# Substitutions in a nanobody against 7-cyano-7-deazaguanine reductase

A loop valine stood out as a hydrophobic foothold in a largely polar site on the target, 7-cyano-7-deazaguanine reductase from Azospirillum.

Target sequence: MRRERLSTRPSPDARHDFLVELRGEPLPGVRLTLRLVPDLLVPDPASVVTYLAEFAGYADGLEALAVAILDDINNELVPRWVEVAVESDTPLPHRVVIEDRQPAWDNPRLVGRLRPL

Starting nanobody: QVQLVESGGGMVQPGGSLRLSCAASGFTFDDYFMSWVRRAPGKGPEWVSTINSRNNYISYADSVKGRFTISRDNAKNTLYLQMNSLKPEDTALYYCTASRYRRRPALGDGDAYWGQGTQVTVSS

The predicted pose of the binder on its target:
């Protein structure tokens, strides 16, 4: 299972909201921007590289890809907030963005400072 | 068919302990967040605790922190709740729930599986 490749460390500071942004290429020509606000767990960046490599040959489209990544991040990192953006120039320049958050969490000042997609 | 079967409820005096179990079948247990939710007489559901599939994310309601311990055994498809220092306000029907999503079931996760519950009564 792809998500088993993701590993985590305890967050150094559960009192504050901070943003983690990771970029990658799950498939040739597909660019990922992953943004999250950690709760109790932070990702190990090396494990994310291994995780993304597990998408080799994925063929179900950008929407399904974004959902699959979102579900895996939600399950393994359990963040307060997460945004998955995937984009490709083929067959037509297009981008899929999906976000989720824990129901009781909000931080509009932090999220509002992020660069628009 | 999905089944969640809770057990281990009963009557206990204040300060006592109980251990609840939830046996799961009909789905891939290791892929699910597991939670305990309780419903006291005349009240709506109250989320108690959640544990993720890897046992490295565990969260509790403030009302039970330090007294209750959630755990799971993925090899046995079983969820547990160790309840210590029980108080009369812990009296409730305790439900086991399973969700593919990290969302707490009592907060509107409509695709969670639910058991039928086990009664816990704390009184003199």
């Amino acid at each position: 299972m792809r998500r088993e490749r993701l590993s985590t460390r305890p967050s150094p500071d559960a009192r504050h909201d901070f943003l983690v942004e990771l970029r990658g290429e799950p498939l040739p020509g597909v660019r990922l921007t992953l943004r999250l606000v950690p709760d109790l767990l932070v990702p190990d960046p090396a494990s994310v590289v291994t995780y993304l490599a597990e998408f080799a040959g994925y063929a179900d489209g950008l929407e399904a890809l974004a959902v699959a990544i979102l579900d895996d991040i939600n399950n393994e990192l359990v963040p307060r907030w997460v945004e998955v953006a995937v984009e490709s120039d083929t067959p037509l320049p297009h981008r899929v963005v999906i976000e989720d958050r824990q129901p009781a969490w909000d931080n509009p000042r932090l999220v509002g400072r992020l660069r628009p997609l | 068919q999905v089944q969640l079967v809770e057990s281990g409820g009963g009557m206990v005096q204040p300060g006592g302990s109980l251990r609840l179990s939830c046996a799961a079948s009909g789905f891939t247990f290791d892929d699910y967040f597991m939670s305990w939710v309780r419903r006291a007489p005349g009240k709506g559901p109250e989320w108690v605790s959640t544990i993720n599939s890897r046992n490295n994310y565990i969260s509790y309601a403030d009302s039970v922190k330090g007294r209750f311990t959630i755990s799971r055994d993925n090899a046995k498809n079983t969820l547990y709740l160790q309840m210590n220092s029980l108080k009369p306000e812990d009296t409730a029907l305790y439900y086991c729930t399973a969700s593919r999503y990290r969302r707490r079931p009592a907060l509107g996760d409509g695709d969670a599986y639910w058991g039928q519950g086990t009664q816990v009564t704390v009184s003199s």

All structures and binding outcomes were computed, and none was measured. Residues were numbered sequentially along each chain, without an antibody numbering scheme. Each candidate was compared with the working design, the best one up to that point.

## N56G

Binder Asn56, in CDR2, hydrogen-bonded to target Thr8. Versus the starting design, N56G was predicted to be the weaker binder. Its placement was uncertain, perhaps because glycine removed that bond and loosened the loop.

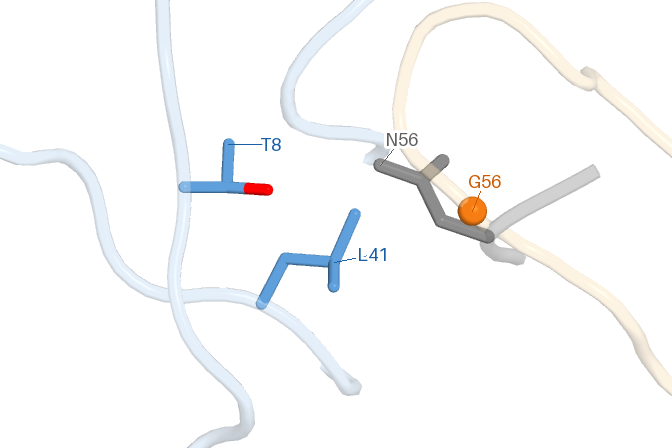
N56G near target Thr8 and Leu41, with the old residue gray, the new one orange and target residues blue. Here and below, any dashes link polar atoms that lie close in one sampled model; a bond that most other predictions lack is treated as absent in the text.

## R54Q/Y57R

In CDR2, Arg54 formed a salt bridge with target Glu76 and hydrogen-bonded to the target backbone at Arg3, Glu4 and Leu6. Binder Tyr57 hydrogen-bonded to target Asp39 and lay against Leu40 and Val78. Predicted engagement waned with R54Q/Y57R. No reliable pose emerged, and either substitution could have been responsible.

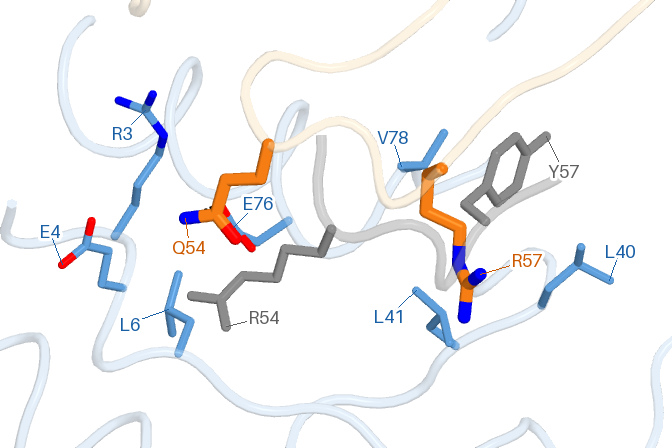
R54Q/Y57R near target Glu4, Leu40, Glu76 and Val78.

## S53G/R100N

Ser53 in CDR2 hydrogen-bonded to target Arg3, while Arg100 in CDR3 grazed target Asn75. The S53G/R100N change increased predicted affinity and was carried forward. Neither new residue held a steady contact, so the contacts left the gain unexplained, and neither could be credited alone.

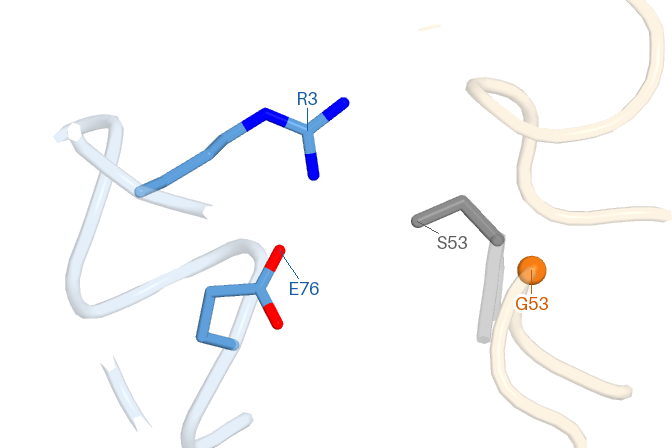
S53G near target Arg3 and Glu76.

## N56W

Binder Asn56 still hydrogen-bonded to target Thr8. In silico, the affinity of N56W declined sharply relative to the working design. The candidate could not be placed reliably; the bulky indole probably could not substitute for a small polar amide.

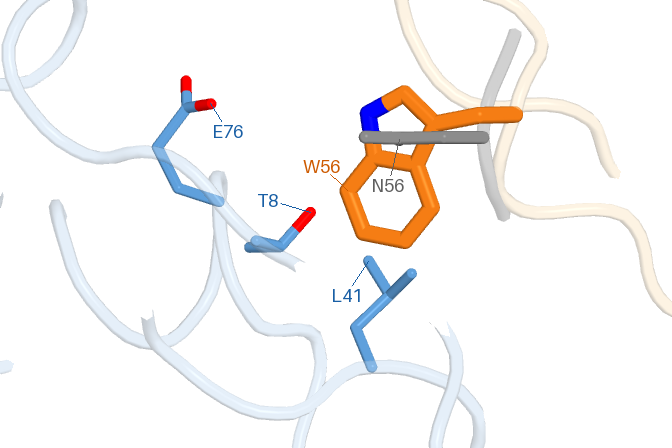
N56W laid onto the earlier pose, near target Thr8, Leu41 and Glu76.

## D31E

Asp31 in CDR1 formed a salt bridge with target Arg3. Versus the working design, D31E was predicted to bind about equally well and was not retained. The longer glutamate only brushed that arginine, but binder Tyr101 gained contact with target Asn74, possibly compensating.

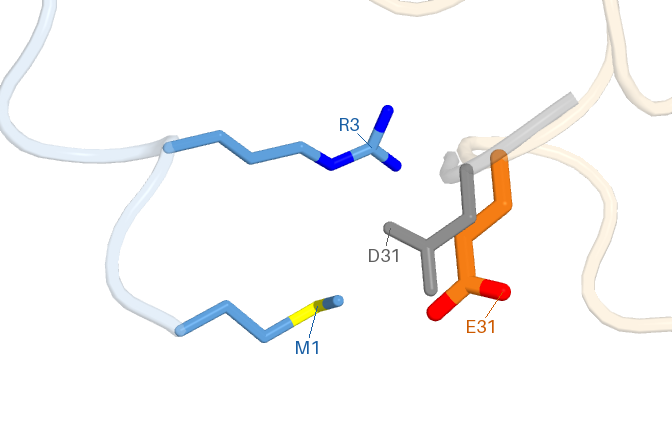
D31E near target Met1 and Arg3.

## R54Y

Binder Arg54 linked target Glu76 with the target's N-terminal backbone. Modelled engagement fell steeply with R54Y, and no dependable pose remained. Tyrosine presumably lacked the positive charge and multiple hydrogen-bond donors that suited this acidic patch.

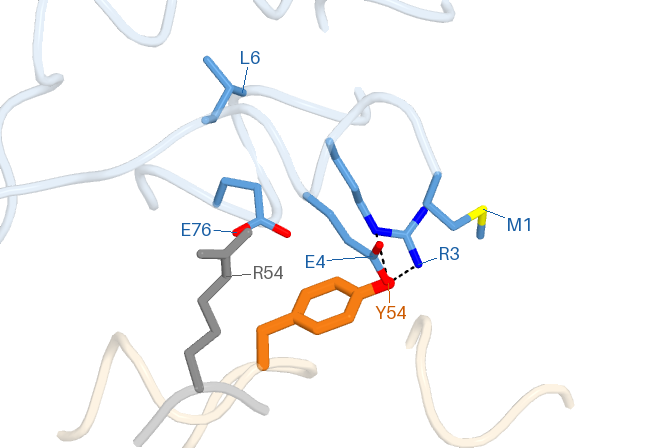
R54Y near target Arg3, Glu4, Leu6 and Glu76.

## Y57K

Binder Tyr57 rested on target Asp39, Leu40 and Val78, hydrogen-bonding to the aspartate. The Y57K change greatly decreased predicted affinity and left the pose unresolved. Lysine could in principle pair with aspartate, but probably could not replace the ring's broad hydrophobic contact.

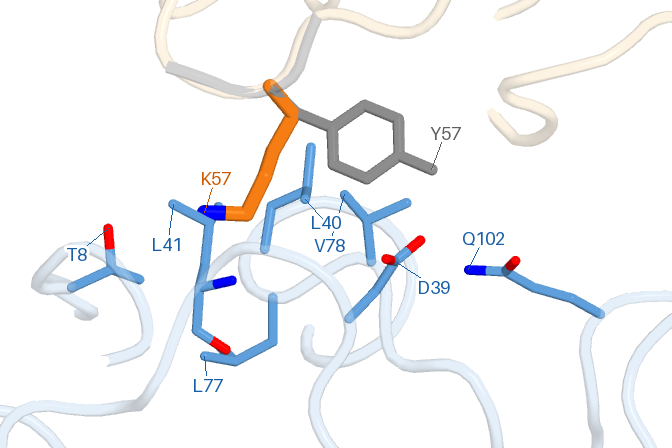
Y57K laid onto the earlier pose, near target Asp39, Leu40 and Val78.

## Y57F/R102S

Binder Tyr57 hydrogen-bonded to target Asp39, and Arg102 in CDR3 lay against target Asp71, Asn74 and Asn75. In silico, the affinity of Y57F/R102S dropped far below that of the working design. Its binding geometry was uncertain. Losing the hydroxyl, shortening the CDR3 side chain, or both could have accounted for the drop.

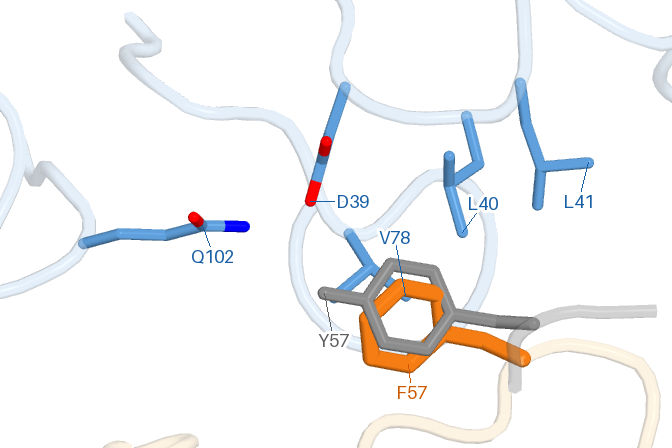
Y57F near target Asp39, Leu40 and Val78.

## N55I/N56G

In CDR2, Asn55 had no stable target contact, whereas Asn56 bonded to target Thr8. Versus the working design, N55I/N56G was predicted to be a much weaker binder. No convincing pose was found. Loss of the asparagine at position 56 probably contributed, but the background had changed since N56G alone, so the isoleucine's effect was not isolated.

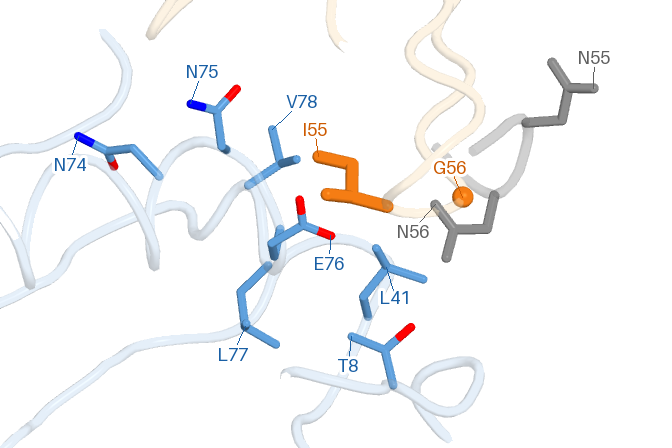
N55I/N56G laid onto the earlier pose, near target Thr8, Leu41 and Glu76.

## F33Y

Phe33 in CDR1 sat against target Asn75 and Val78. Computed engagement weakened greatly with F33Y, and the candidate had no well-defined placement. The added hydroxyl may have found too little room at the tip of a rigid ring.

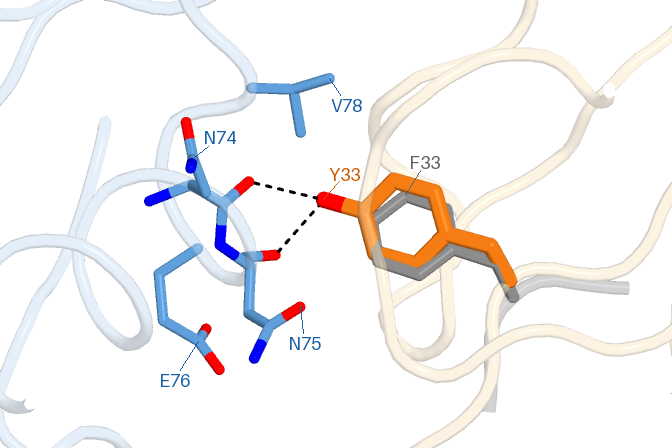
F33Y near target Asn74, Asn75 and Val78.

## G110E

Gly110 in CDR3 made no lasting target contact. The G110E change left predicted affinity essentially unaltered and was not kept. The glutamate likewise found no partner. Binder Tyr101 gained contact with target Asn75, perhaps offsetting the loss of binder Arg102's contact with target Asn74 and binder Arg103's salt bridge to target Asp100.

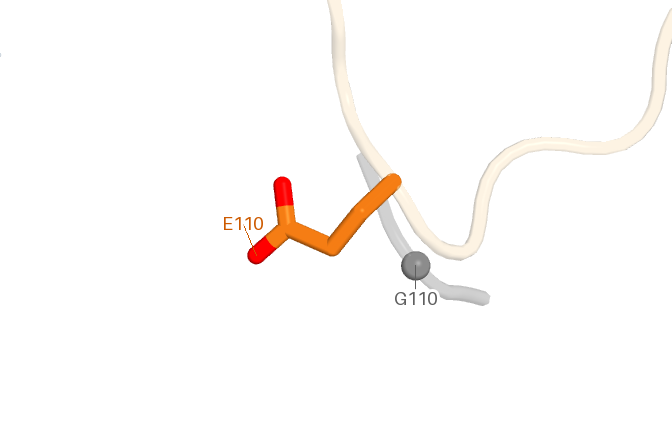
G110E, with no target residue close enough to be drawn.

## R102L

Binder Arg102 lay along the target helix at Asp71, Asn74 and Asn75. In silico, affinity improved with R102L, which joined the working design. Leucine nestled against target Asn74, Val78, Pro79, Asp100, Arg101 and Gln102, and its backbone hydrogen-bonded to that aspartate. A compact nonpolar side chain probably suited the valine and proline better than a charged one.

CDR1 contacts also shifted. The backbones of binder Asp30 and Asp31 gained hydrogen bonds to target Arg3 and Asn75, respectively, while binder Phe33 traded target Asn75 and Val78 for Asn74.

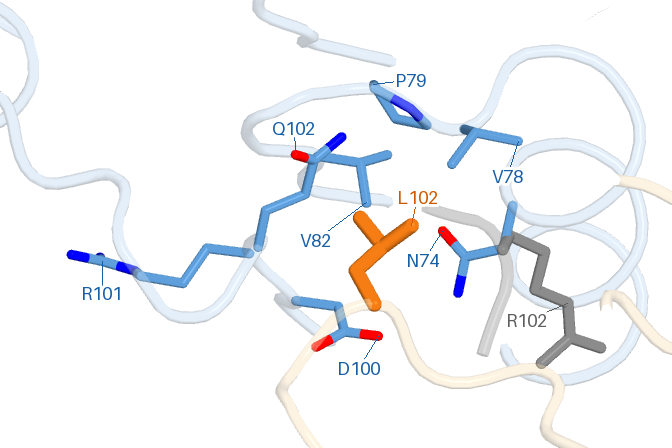
R102L with the old binder laid onto the new pose, near target Asn74, Val78, Pro79 and Asp100.

## F33M

Binder Phe33 now leaned on target Asn74. Versus the working design, F33M was predicted to be a much stronger binder and was adopted. Methionine kept that contact and also reached target Asn75 and Val78. Its slim, flexible chain probably followed this surface better than the ring of phenylalanine or tyrosine.

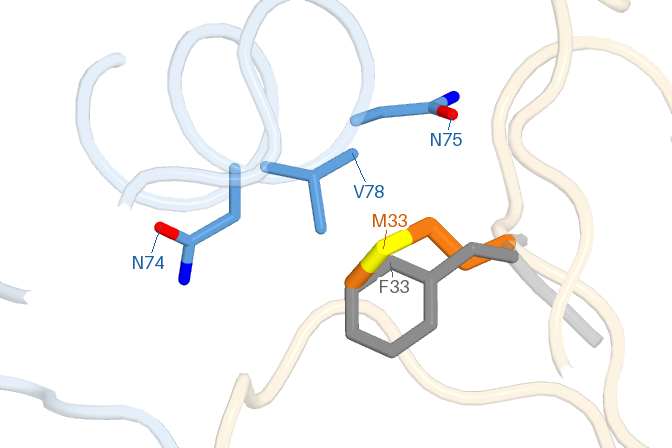
F33M near target Asn74, Asn75 and Val78.

## L102R

Binder Leu102 occupied the patch around target Val78, Pro79 and Asp100. Predicted engagement waned sharply with the L102R reversion. Arginine only skimmed the aspartate, and CDR1 lost its backbone bonds to target Asn75 and its Met33 contact with target Asn74. Although CDR2 regained contacts with target Glu4 and Thr8, the result suggested that leucine helped seat the wider interface.

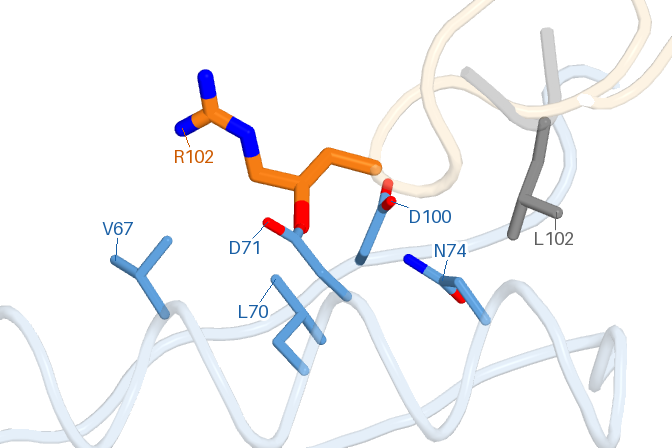
L102R with the old binder laid onto the new pose, near target Asp71, Asn74 and Asp100.

## N100Y

Binder Asn100 by now touched target Asp71 and hydrogen-bonded through its backbone to target Asn74. The N100Y change greatly decreased computed affinity. Tyrosine preserved both interactions, so the contacts did not explain the loss.

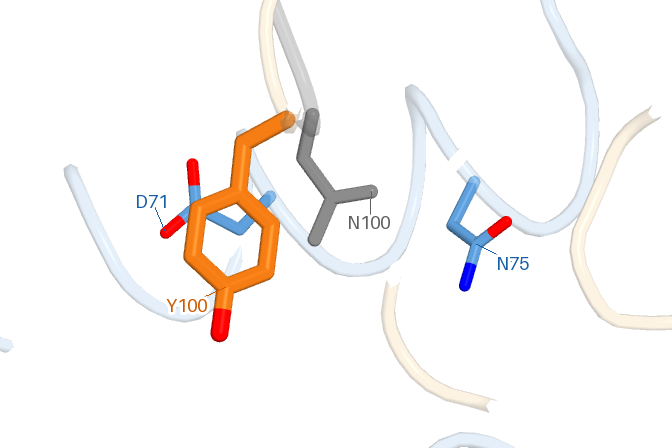
N100Y near target Asp71 and Asn75.

## R104M

Arg104 in CDR3 rested against target Pro103. In silico, the affinity of R104M was on par with the working design, which stayed unchanged. Methionine made only glancing contact with the proline, suggesting that this interaction contributed little.

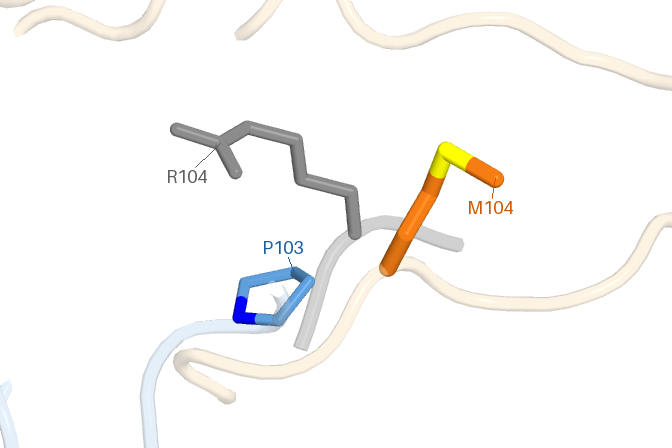
R104M near target Pro103.

## G53K/Y57W

The backbone of binder Gly53 hydrogen-bonded to target Asn75, and binder Tyr57 covered target Asp39, Leu40 and Val78. Versus the working design, G53K/Y57W was predicted to be the weaker binder. Lysine kept the backbone bond and added a salt bridge to target Glu76. Tryptophan retained the hydrophobic contacts and the hydrogen bond to target Asp39, but no longer packed against that residue.

Binder Asn56 gained contact with target Leu41, while binder Asp30 lost its bond to target Asn75. Extra bulk at either position may have disturbed the fit.

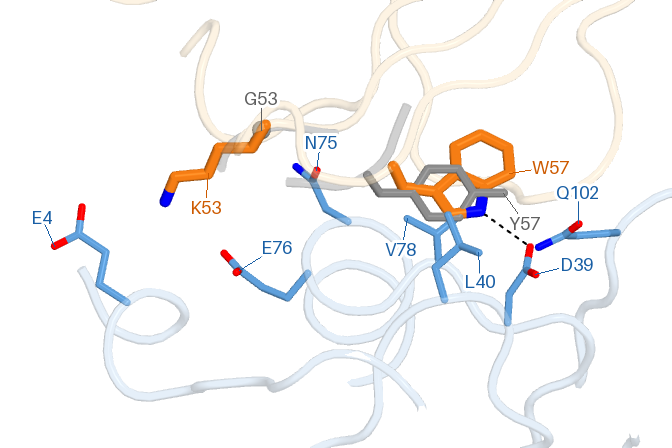
G53K/Y57W near target Asp39, Leu40, Asn75, Glu76 and Val78.

## F33M/S53G/R100N/R102L

The best design overall carried F33M/S53G/R100N/R102L. It was predicted to bind far better than the starting nanobody, and its interface was modelled with confidence.

Final sequence: QVQLVESGGGMVQPGGSLRLSCAASGFTFDDYMMSWVRRAPGKGPEWVSTINGRNNYISYADSVKGRFTISRDNAKNTLYLQMNSLKPEDTALYYCTASNYLRRPALGDGDAYWGQGTQVTVSS

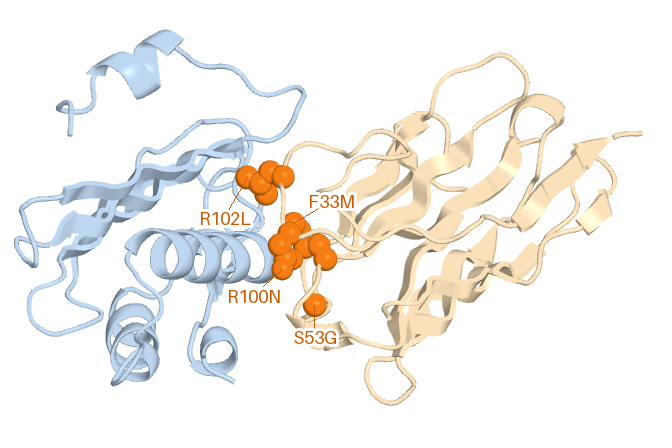
The final complex, with the target pale blue, the binder pale orange and side chains that differ from the start as orange spheres.

The predictions favored nonaromatic hydrophobic side chains at binder positions 33 and 102: methionine against target Asn74, Asn75 and Val78, and leucine beside target Val78 and Pro79. In CDR2, they favored Arg54, whose charge and donors matched target Glu76 and the N-terminal backbone, and Tyr57, which combined a hydrogen bond to target Asp39 with hydrophobic contact. Binder backbone bonds from Asp30, Asp31 and Gly53 converged on target Asn75. Binder Gly53 and Asn100 were favored as a pair, and Asn56 was preferred over glycine or tryptophan, although its bond to target Thr8 was absent from the final interface.

Within the binder, the predictions disfavored tyrosine at 33, 54 or 100, arginine at 102, lysine at 57 and the bulkier Lys53/Trp57 pair. The substitutions tried at 31, 104 and 110 were tolerated without predicted benefit.